Target, a pentapeptide repeat-containing protein from an unclassified Methanosarcina: DLEKANLQEANLKETSLRKTDFEKANLQEADLQGADLEEANLQGAKLQGVNLQEANLQRTDLRKANLERANLGKANLEKAKLKGSNLRKANFEETSLEEAKLKEAILQGAKLINAKLIRAKLQKANLKGANLAGANLIKAKLEGANLQRANLNGANFNGADLQRVNFRKANLQGAKFKEANLEGAQHLLVDQLSSVKTLHNAKLDKDLFIKLKEKYPALFEASD

Starting design, a 63-residue helical minibinder: MSPRLKEILRRLDFTPEEAQELLKYAASVSHEEFEAILRKFGIRDMGELVKIIIRSMRRYAER

A model of the two together, with the target as the first chain:
Amino acid sequence: DLEKANLQEANLKETSLRKTDFEKANLQEADLQGADLEEANLQGAKLQGVNLQEANLQRTDLRKANLERANLGKANLEKAKLKGSNLRKANFEETSLEEAKLKEAILQGAKLINAKLIRAKLQKANLKGANLAGANLIKAKLEGANLQRANLNGANFNGADLQRVNFRKANLQGAKFKEANLEGAQHLLVDQLSSVKTLHNAKLDKDLFIKLKEKYPALFEASD
Amino acid sequence: MSPRLKEILRRLDFTPEEAQELLKYAASVSHEEFEAILRKFGIRDMGELVKIIIRSMRRYAER
């Protein structure tokens, strides 16, 4: 009975687990706070409810892992591979995801408040209802992502690729879009964009640009 | 710790039941206390034990 031999609920706080092969392992609800998992293989692992606060997950392979409701607050996931992972309702508050690979990741309802997502690859990620307030997404790639009902208050999308992103009912108050590519953005309304911080040098569909430039020209002015 | 758990640790090749016994014992003592015990058996820390458990479970599954 392999189920009884798994690592569910194990206390692994601050454990050194670099390069450990956890492929498909059951770590549900384990405590890995502060653990060092750099370059570990967690492909397909069951990590629901795991505590990974402050863990080092640099370059960790989490493709197709199930991290539903995991706590990753303040963790370091720089360059982690998260393609196709289940991150529903996971807590990424103040987490570093710089250059993380999140293509097609499921991030519905995730908390990404103040997360660092600089140059992260989020193509086709499902961020419906996610809270990205204050997140740093400079130069991130979000082509085709779903941001429906996401909270983007104060998020920084400068230089980001947001082509064909679904913005239906997203909260954009205070968000920055300097040099962002919003071509083909779906369900993006003039009124939604009225409260952003800047659209200076953003690429917009022609009809939307004309309406915004006429009604809110200050959004396109250079700022210091 | 029981003589049984000491024998399990000496073999370094666990059945699923034995791995679960070790993890239950680990949860019943402090992290530092358990790692001190592991060092007496030549297992440097919890991370090394985890790697041994994973290898054992994979070998067991092949049988």

The site lies in the target's loops, from about Leu2 to Phe22, where hydrophobic side chains mix with polar groups and exposed backbone. The starting design rests its fourth helix there. Every structure and every shift in binding below comes from computation, and none has been checked by experiment. All substitutions are in the binder, and each round is made on the current lead, the best design so far, and compared with it.

Problem 1. Binder Met46 lies against target Leu12 and Thr15. Binder Arg58 forms a salt bridge with target Asp21 and hydrogen-bonds to the backbone of Asp21 and Glu23. How would you describe the impact of p.Met46Phe with p.Arg58Ala on predicted binding?

Solution. Negative, most likely, so the starting design remains the lead. The variant cannot be placed reliably on the target. Alanine cannot form a salt bridge, and a rigid ring may fit poorly where methionine bends, but either substitution could be responsible.

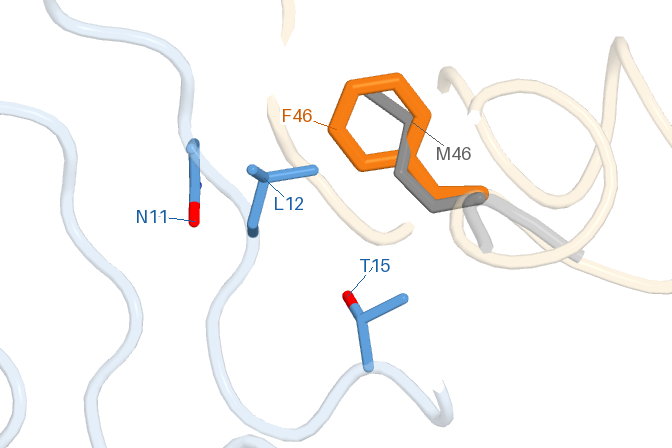
The p.Met46Phe substitution near target Asn11, Leu12 and Thr15, with the old side chain gray, the new one orange and target residues blue. In every panel, a dashed line is a polar contact in that particular model; some don't hold up in repeat predictions, and the text doesn't count them.

Problem 2. Binder Met57, in helix 4, touches target Ala5. Claim: the p.Met57Ala variant is a better binder than the current lead. Agree or disagree?

Solution. Agree, it is predicted to bind better and becomes the lead. Alanine still reaches Ala5. A methyl group seems to be enough here, and may let the helix settle closer to the loop.

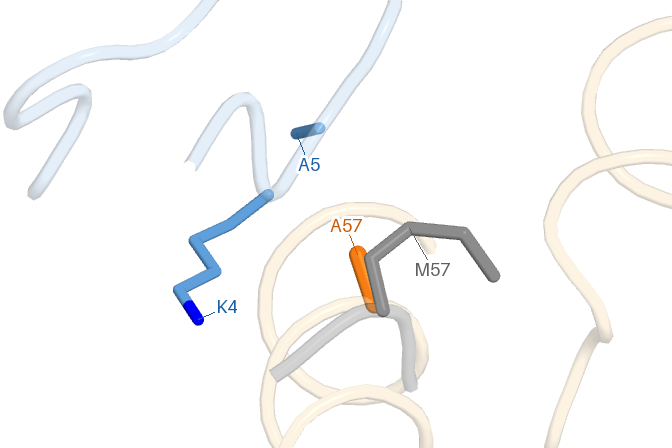
The p.Met57Ala substitution with target Lys4 and Ala5.

Problem 3. Binder Val50, in helix 4, nestles against target Leu17 and Phe22. True or false: p.Val50Thr weakens predicted binding.

Solution. True, and by a wide margin, so it is dropped. No dependable binding position emerges. Threonine has nearly valine's shape but trades a methyl for a hydroxyl, which is probably costly to bury among hydrophobic side chains.

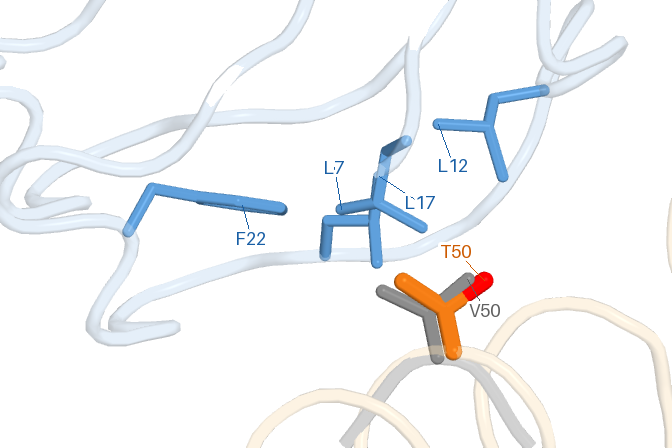
The p.Val50Thr substitution with target Leu7, Leu12, Leu17 and Phe22.

Problem 4. Binder Ala61, near the end of helix 4, has no lasting contact with the target. Does the p.Ala61Glu variant hold on more tightly?

Solution. Seemingly not; its predicted grip stays similar, and Ala61 is kept. Glutamate touches target Lys4 without a salt bridge appearing. An exposed contact at the rim probably adds little.

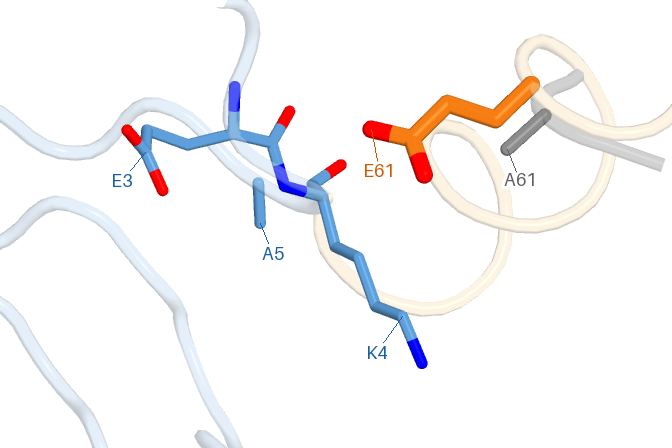
The p.Ala61Glu substitution with target Glu3, Lys4 and Ala5.

Problem 5. Binder Leu23, in helix 2, sits against target Leu7 and Ala10. Binder Arg58 engages target Asp21 through a salt bridge and a backbone hydrogen bond. How would you describe the predicted impact of p.Leu23Asn with p.Arg58Lys?

Solution. Negative, most likely, and neither is kept. Asn23 retains Ala10 and bonds to the backbone of target Asn6, but loses Leu7. Lys58 preserves only the salt bridge. Binder Gln20 also loses its bond to the Asn6 backbone and binder Lys51 leaves target Thr20, while binder Val50 and Ala57 gain target Leu7 and Lys4, respectively. Poorer hydrophobic packing is a plausible cause, though the substitutions cannot be separated.

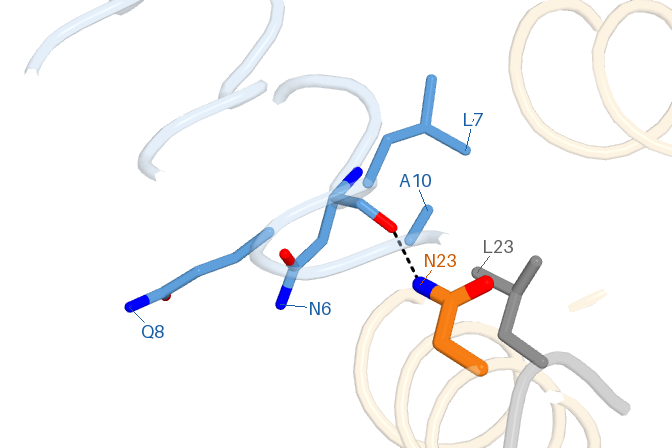
The p.Leu23Asn substitution with target Asn6, Leu7, Gln8 and Ala10.

Problem 6. Binder Ala57 rests on target Ala5. Claim: the p.Ala57Glu variant is a better binder than the current lead. Agree or disagree?

Solution. Disagree; it is expected to bind worse, and Ala57 stays. The model finds no convincing arrangement for the complex. Although target Lys4 offers an opposite charge nearby, both methionine and glutamate trail alanine, suggesting that space is limited.

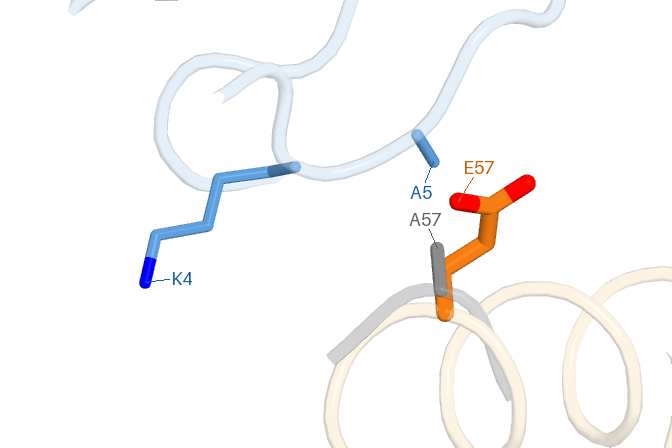
The p.Ala57Glu substitution with target Lys4 and Ala5.

Problem 7. Binder Ala27, in helix 2, makes no consistent target contact, while binder Lys51, in helix 4, leans on target Thr20. True or false: p.Ala27Asn with p.Lys51Arg weakens predicted binding.

Solution. False, predicted binding strengthens, and both are carried forward. Asn27 hydrogen-bonds to the backbone of target Glu9 and Asn11. Arg51 bonds to Thr20 and the backbone of target Ser16. Loops leave backbone groups free, which probably suits amide and guanidinium side chains, but the credit cannot be divided.

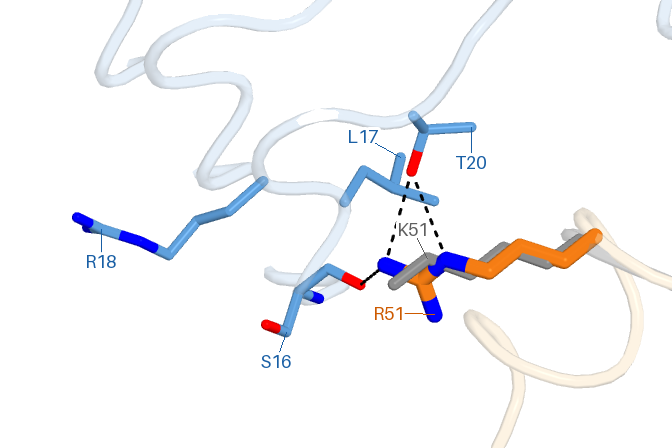
The p.Lys51Arg substitution with target Ser16, Leu17, Arg18 and Thr20.

Problem 8. Binder Met46 covers target Leu12 and Thr15. Does the p.Met46Leu variant hold on more tightly?

Solution. Seemingly not; the computed grip is about the same, so methionine remains. Leucine touches the same residues, suggesting that either medium-sized aliphatic chain serves.

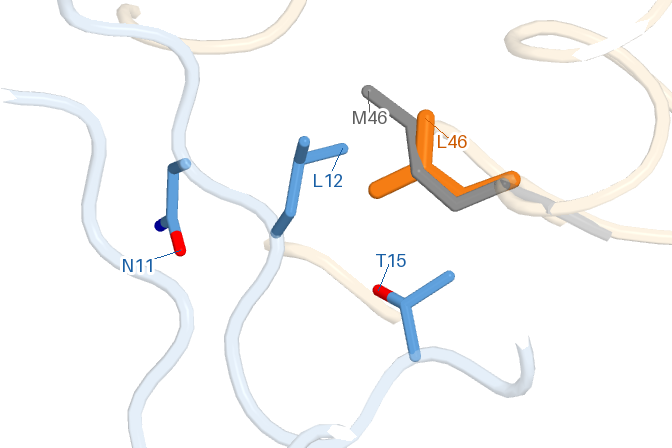
The p.Met46Leu substitution with target Asn11, Leu12 and Thr15.

Problem 9. Binder Pro16, in helix 2, has no regular partner on the target. How would you describe the impact of p.Pro16Tyr on predicted binding?

Solution. Strongly negative, most likely, and proline stays. Tyrosine touches and hydrogen-bonds to target Asn6, and binder Arg58 regains the backbone of target Glu23, but binder Gln20 loses its bond to the Asn6 backbone. Tyrosine may disturb Gln20, or proline may be needed to shape the start of the helix. Added contacts do not guarantee a better design.

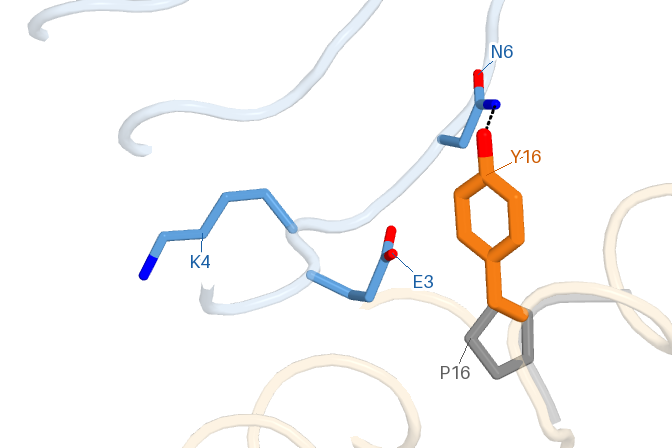
The p.Pro16Tyr substitution with target Glu3, Lys4 and Asn6.

Problem 10. Binder Gln20, in helix 2, lies along target Asn6 and hydrogen-bonds to its side chain and backbone. Binder Arg51 bonds to target Thr20 and the Ser16 backbone. Claim: the variant with p.Gln20Leu and p.Arg51Lys is a better binder than the current lead. Agree or disagree?

Solution. Disagree; it is predicted to bind worse and is set aside. Leu20 still touches Asn6 but its side chain cannot hydrogen-bond, and Lys51 only grazes Thr20. Lost polar bonds at either position, or both, probably explain the decline.

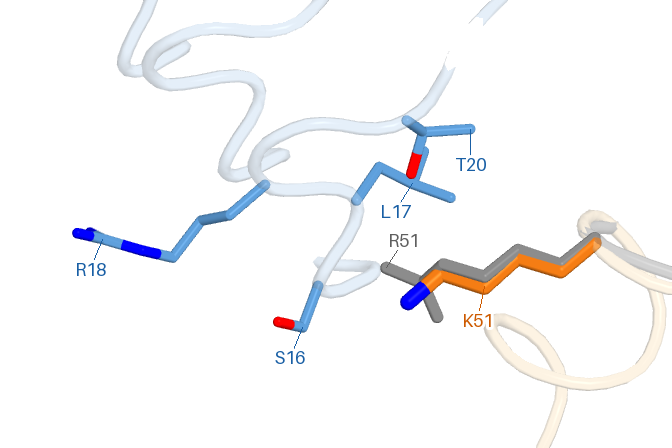
The p.Arg51Lys substitution with target Ser16, Leu17, Arg18 and Thr20.

Problem 11. Binder Leu23 contacts target Leu7 and Ala10. True or false: p.Leu23Ile weakens predicted binding.

Solution. False, the variant is modelled as a stronger binder and takes the lead. Isoleucine has the same partners, so the contacts alone do not explain the gain. Its branch nearer the backbone may fill the space more snugly.

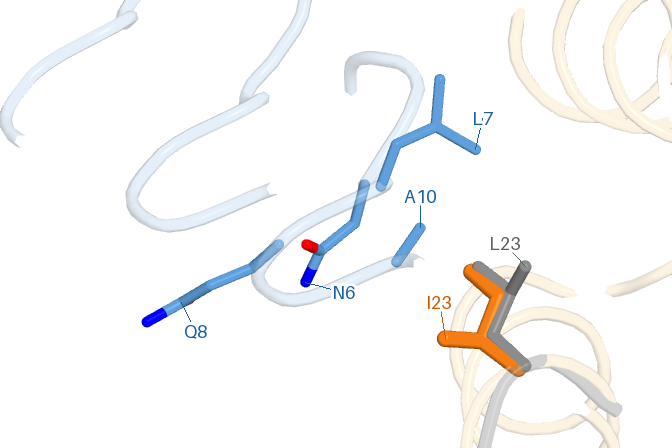
The p.Leu23Ile substitution with target Asn6, Leu7, Gln8 and Ala10.

Problem 12. Binder Ile23 meets target Leu7 and Ala10, and binder Arg51 hydrogen-bonds to target Thr20. Does a variant with p.Ile23Leu and p.Arg51Gln hold on more tightly?

Solution. Seemingly not; its predicted grip loosens, and the lead is unchanged. Both new residues preserve those contacts. Undoing the previous round's gain probably accounts for at least part of the loss, leaving glutamine's own effect uncertain.

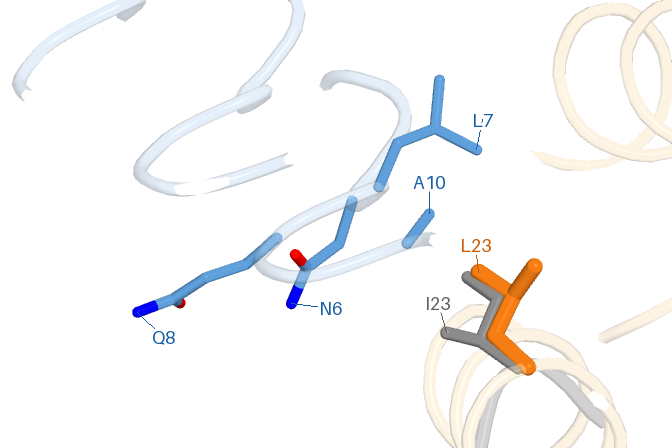
The p.Ile23Leu substitution with target Asn6, Leu7, Gln8 and Ala10.

Problem 13. Binder Ile23 spans target Leu7 and Ala10. How would you describe the impact of p.Ile23Ala on predicted binding?

Solution. Sharply negative, most likely, so isoleucine stays. Alanine reaches only Ala10. Binder Val50 also loses Leu7, and binder Gln20 loses its bond to the backbone of target Asn6. Bulk at position 23 seems to support the neighboring contacts too.

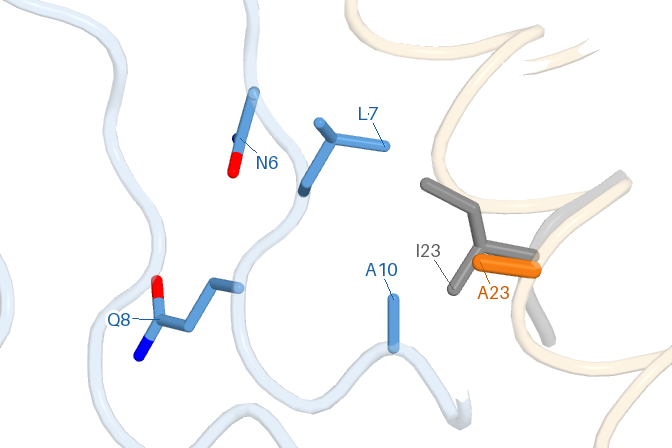
The p.Ile23Ala substitution with target Asn6, Leu7, Gln8 and Ala10.

Problem 14. Binder Pro16 makes no persistent target contact, whereas binder Ile23 presses on target Leu7 and Ala10. Claim: the variant with p.Pro16Asn and p.Ile23Glu is a better binder than the current lead. Agree or disagree?

Solution. Disagree; it is expected to bind far worse and is discarded. Its placement on the target is uncertain. A charge against Leu7 is probably unfavorable, but replacing Pro16 alone was also costly in round 9, so both may contribute.

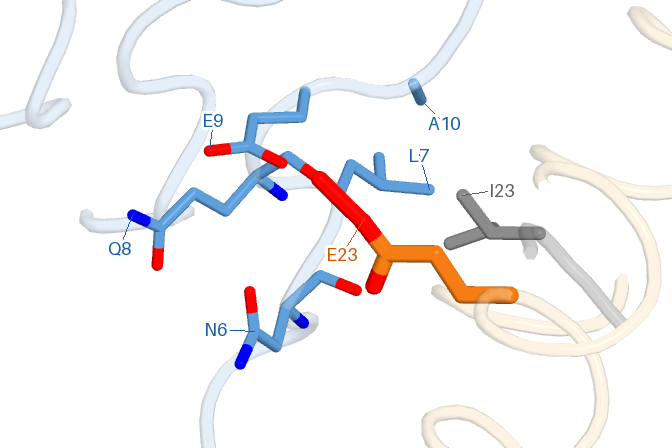
The p.Ile23Glu substitution with target Asn6, Leu7, Gln8, Glu9 and Ala10.

Problem 15. Binder Leu49 and Tyr60, both in helix 4, have no sustained contact with the target. True or false: p.Leu49Phe with p.Tyr60Arg weakens predicted binding.

Solution. False, predicted binding improves, and this variant becomes the lead. Neither new residue engages the target steadily, although binder Met46 regains a contact with target Thr15 that had lapsed. The contacts explain little. Phenylalanine might adjust the binder's internal packing, or arginine might complement the acidic site from a distance.

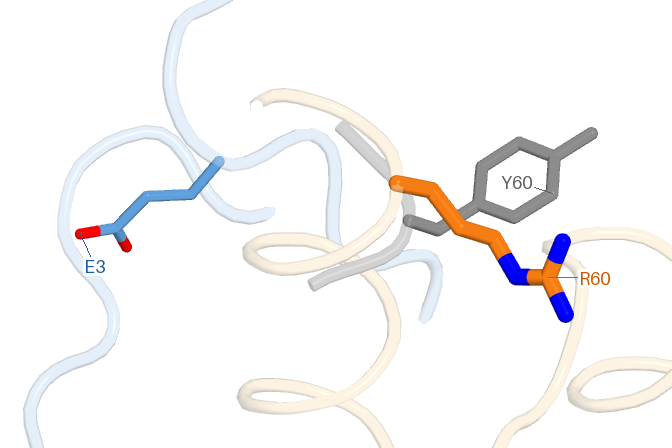
The p.Tyr60Arg substitution with target Glu3.

Problem 16. Binder Ile23 abuts target Leu7 and Ala10. Does the p.Ile23Asn variant hold on more tightly?

Solution. Seemingly not; its computed grip loosens greatly, and isoleucine is retained. Asparagine merely brushes target Asn6, Leu7 and Ala10, and binder Gln20 lets go of Asn6 altogether. Together with the other variants here, this suggests that the position needs both bulk and hydrophobicity.

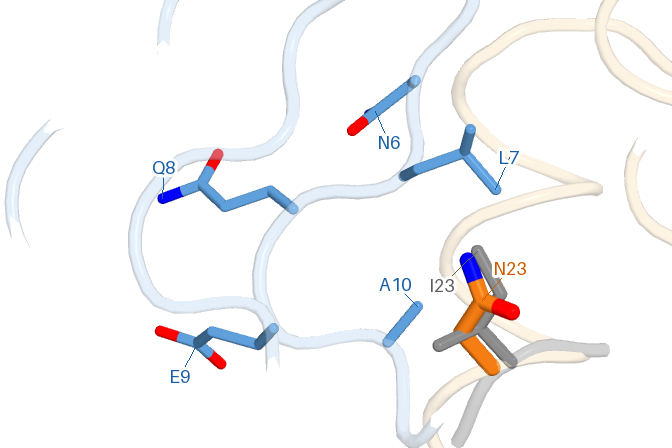
The p.Ile23Asn substitution with target Asn6, Leu7, Gln8, Glu9 and Ala10.

The best design overall comes from round 15 and carries p.Leu23Ile, p.Ala27Asn, p.Leu49Phe, p.Lys51Arg, p.Met57Ala and p.Tyr60Arg. It is predicted to bind far better than the starting design, with a confidently modelled interface.

Final design: MSPRLKEILRRLDFTPEEAQELIKYANSVSHEEFEAILRKFGIRDMGEFVRIIIRSARRRAER

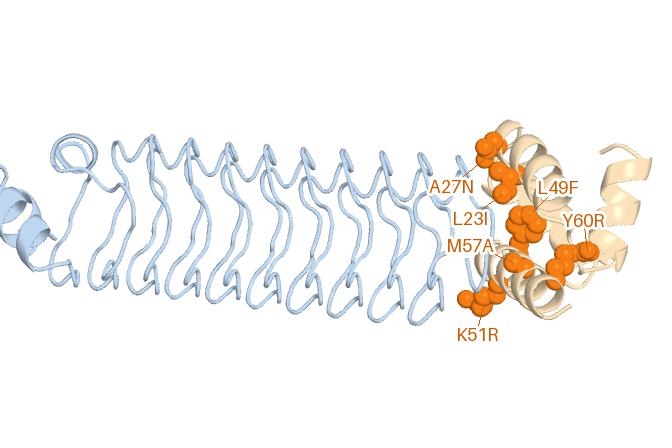
The final complex, with the target pale blue, the binder pale orange and side chains that differ from the start as orange spheres.

For this target, the predictions favor a hydrophobic center. Binder Ile23 covers target Leu7 and Ala10, and binder Val50 meets target Leu7, Leu12, Leu17 and Phe22. Binder Ile53 and Ile54, neither varied, add contacts with Leu7 and Phe22, respectively. Binder position 46 accepts methionine or leucine against target Leu12 and Thr15, while position 57 does best with a small alanine beside target Lys4 and Ala5.

Around that center, they favor polar side chains that bond to the loops. Binder Gln20 reaches target Asn6 and Gln8, Asn27 the backbone of target Glu9 and Asn11, and His31 the backbone of target Asn11 and Lys13. Binder Arg51 bonds to target Thr20, and Arg58 pairs with target Asp21. None of these was varied alone, so their individual worth is less certain, as is that of binder Phe49 and Arg60.

The predictions argue against polar side chains at binder positions 23 and 50, shrinking Ile23, enlarging Ala57, and replacing Pro16, even for a residue that makes new contacts.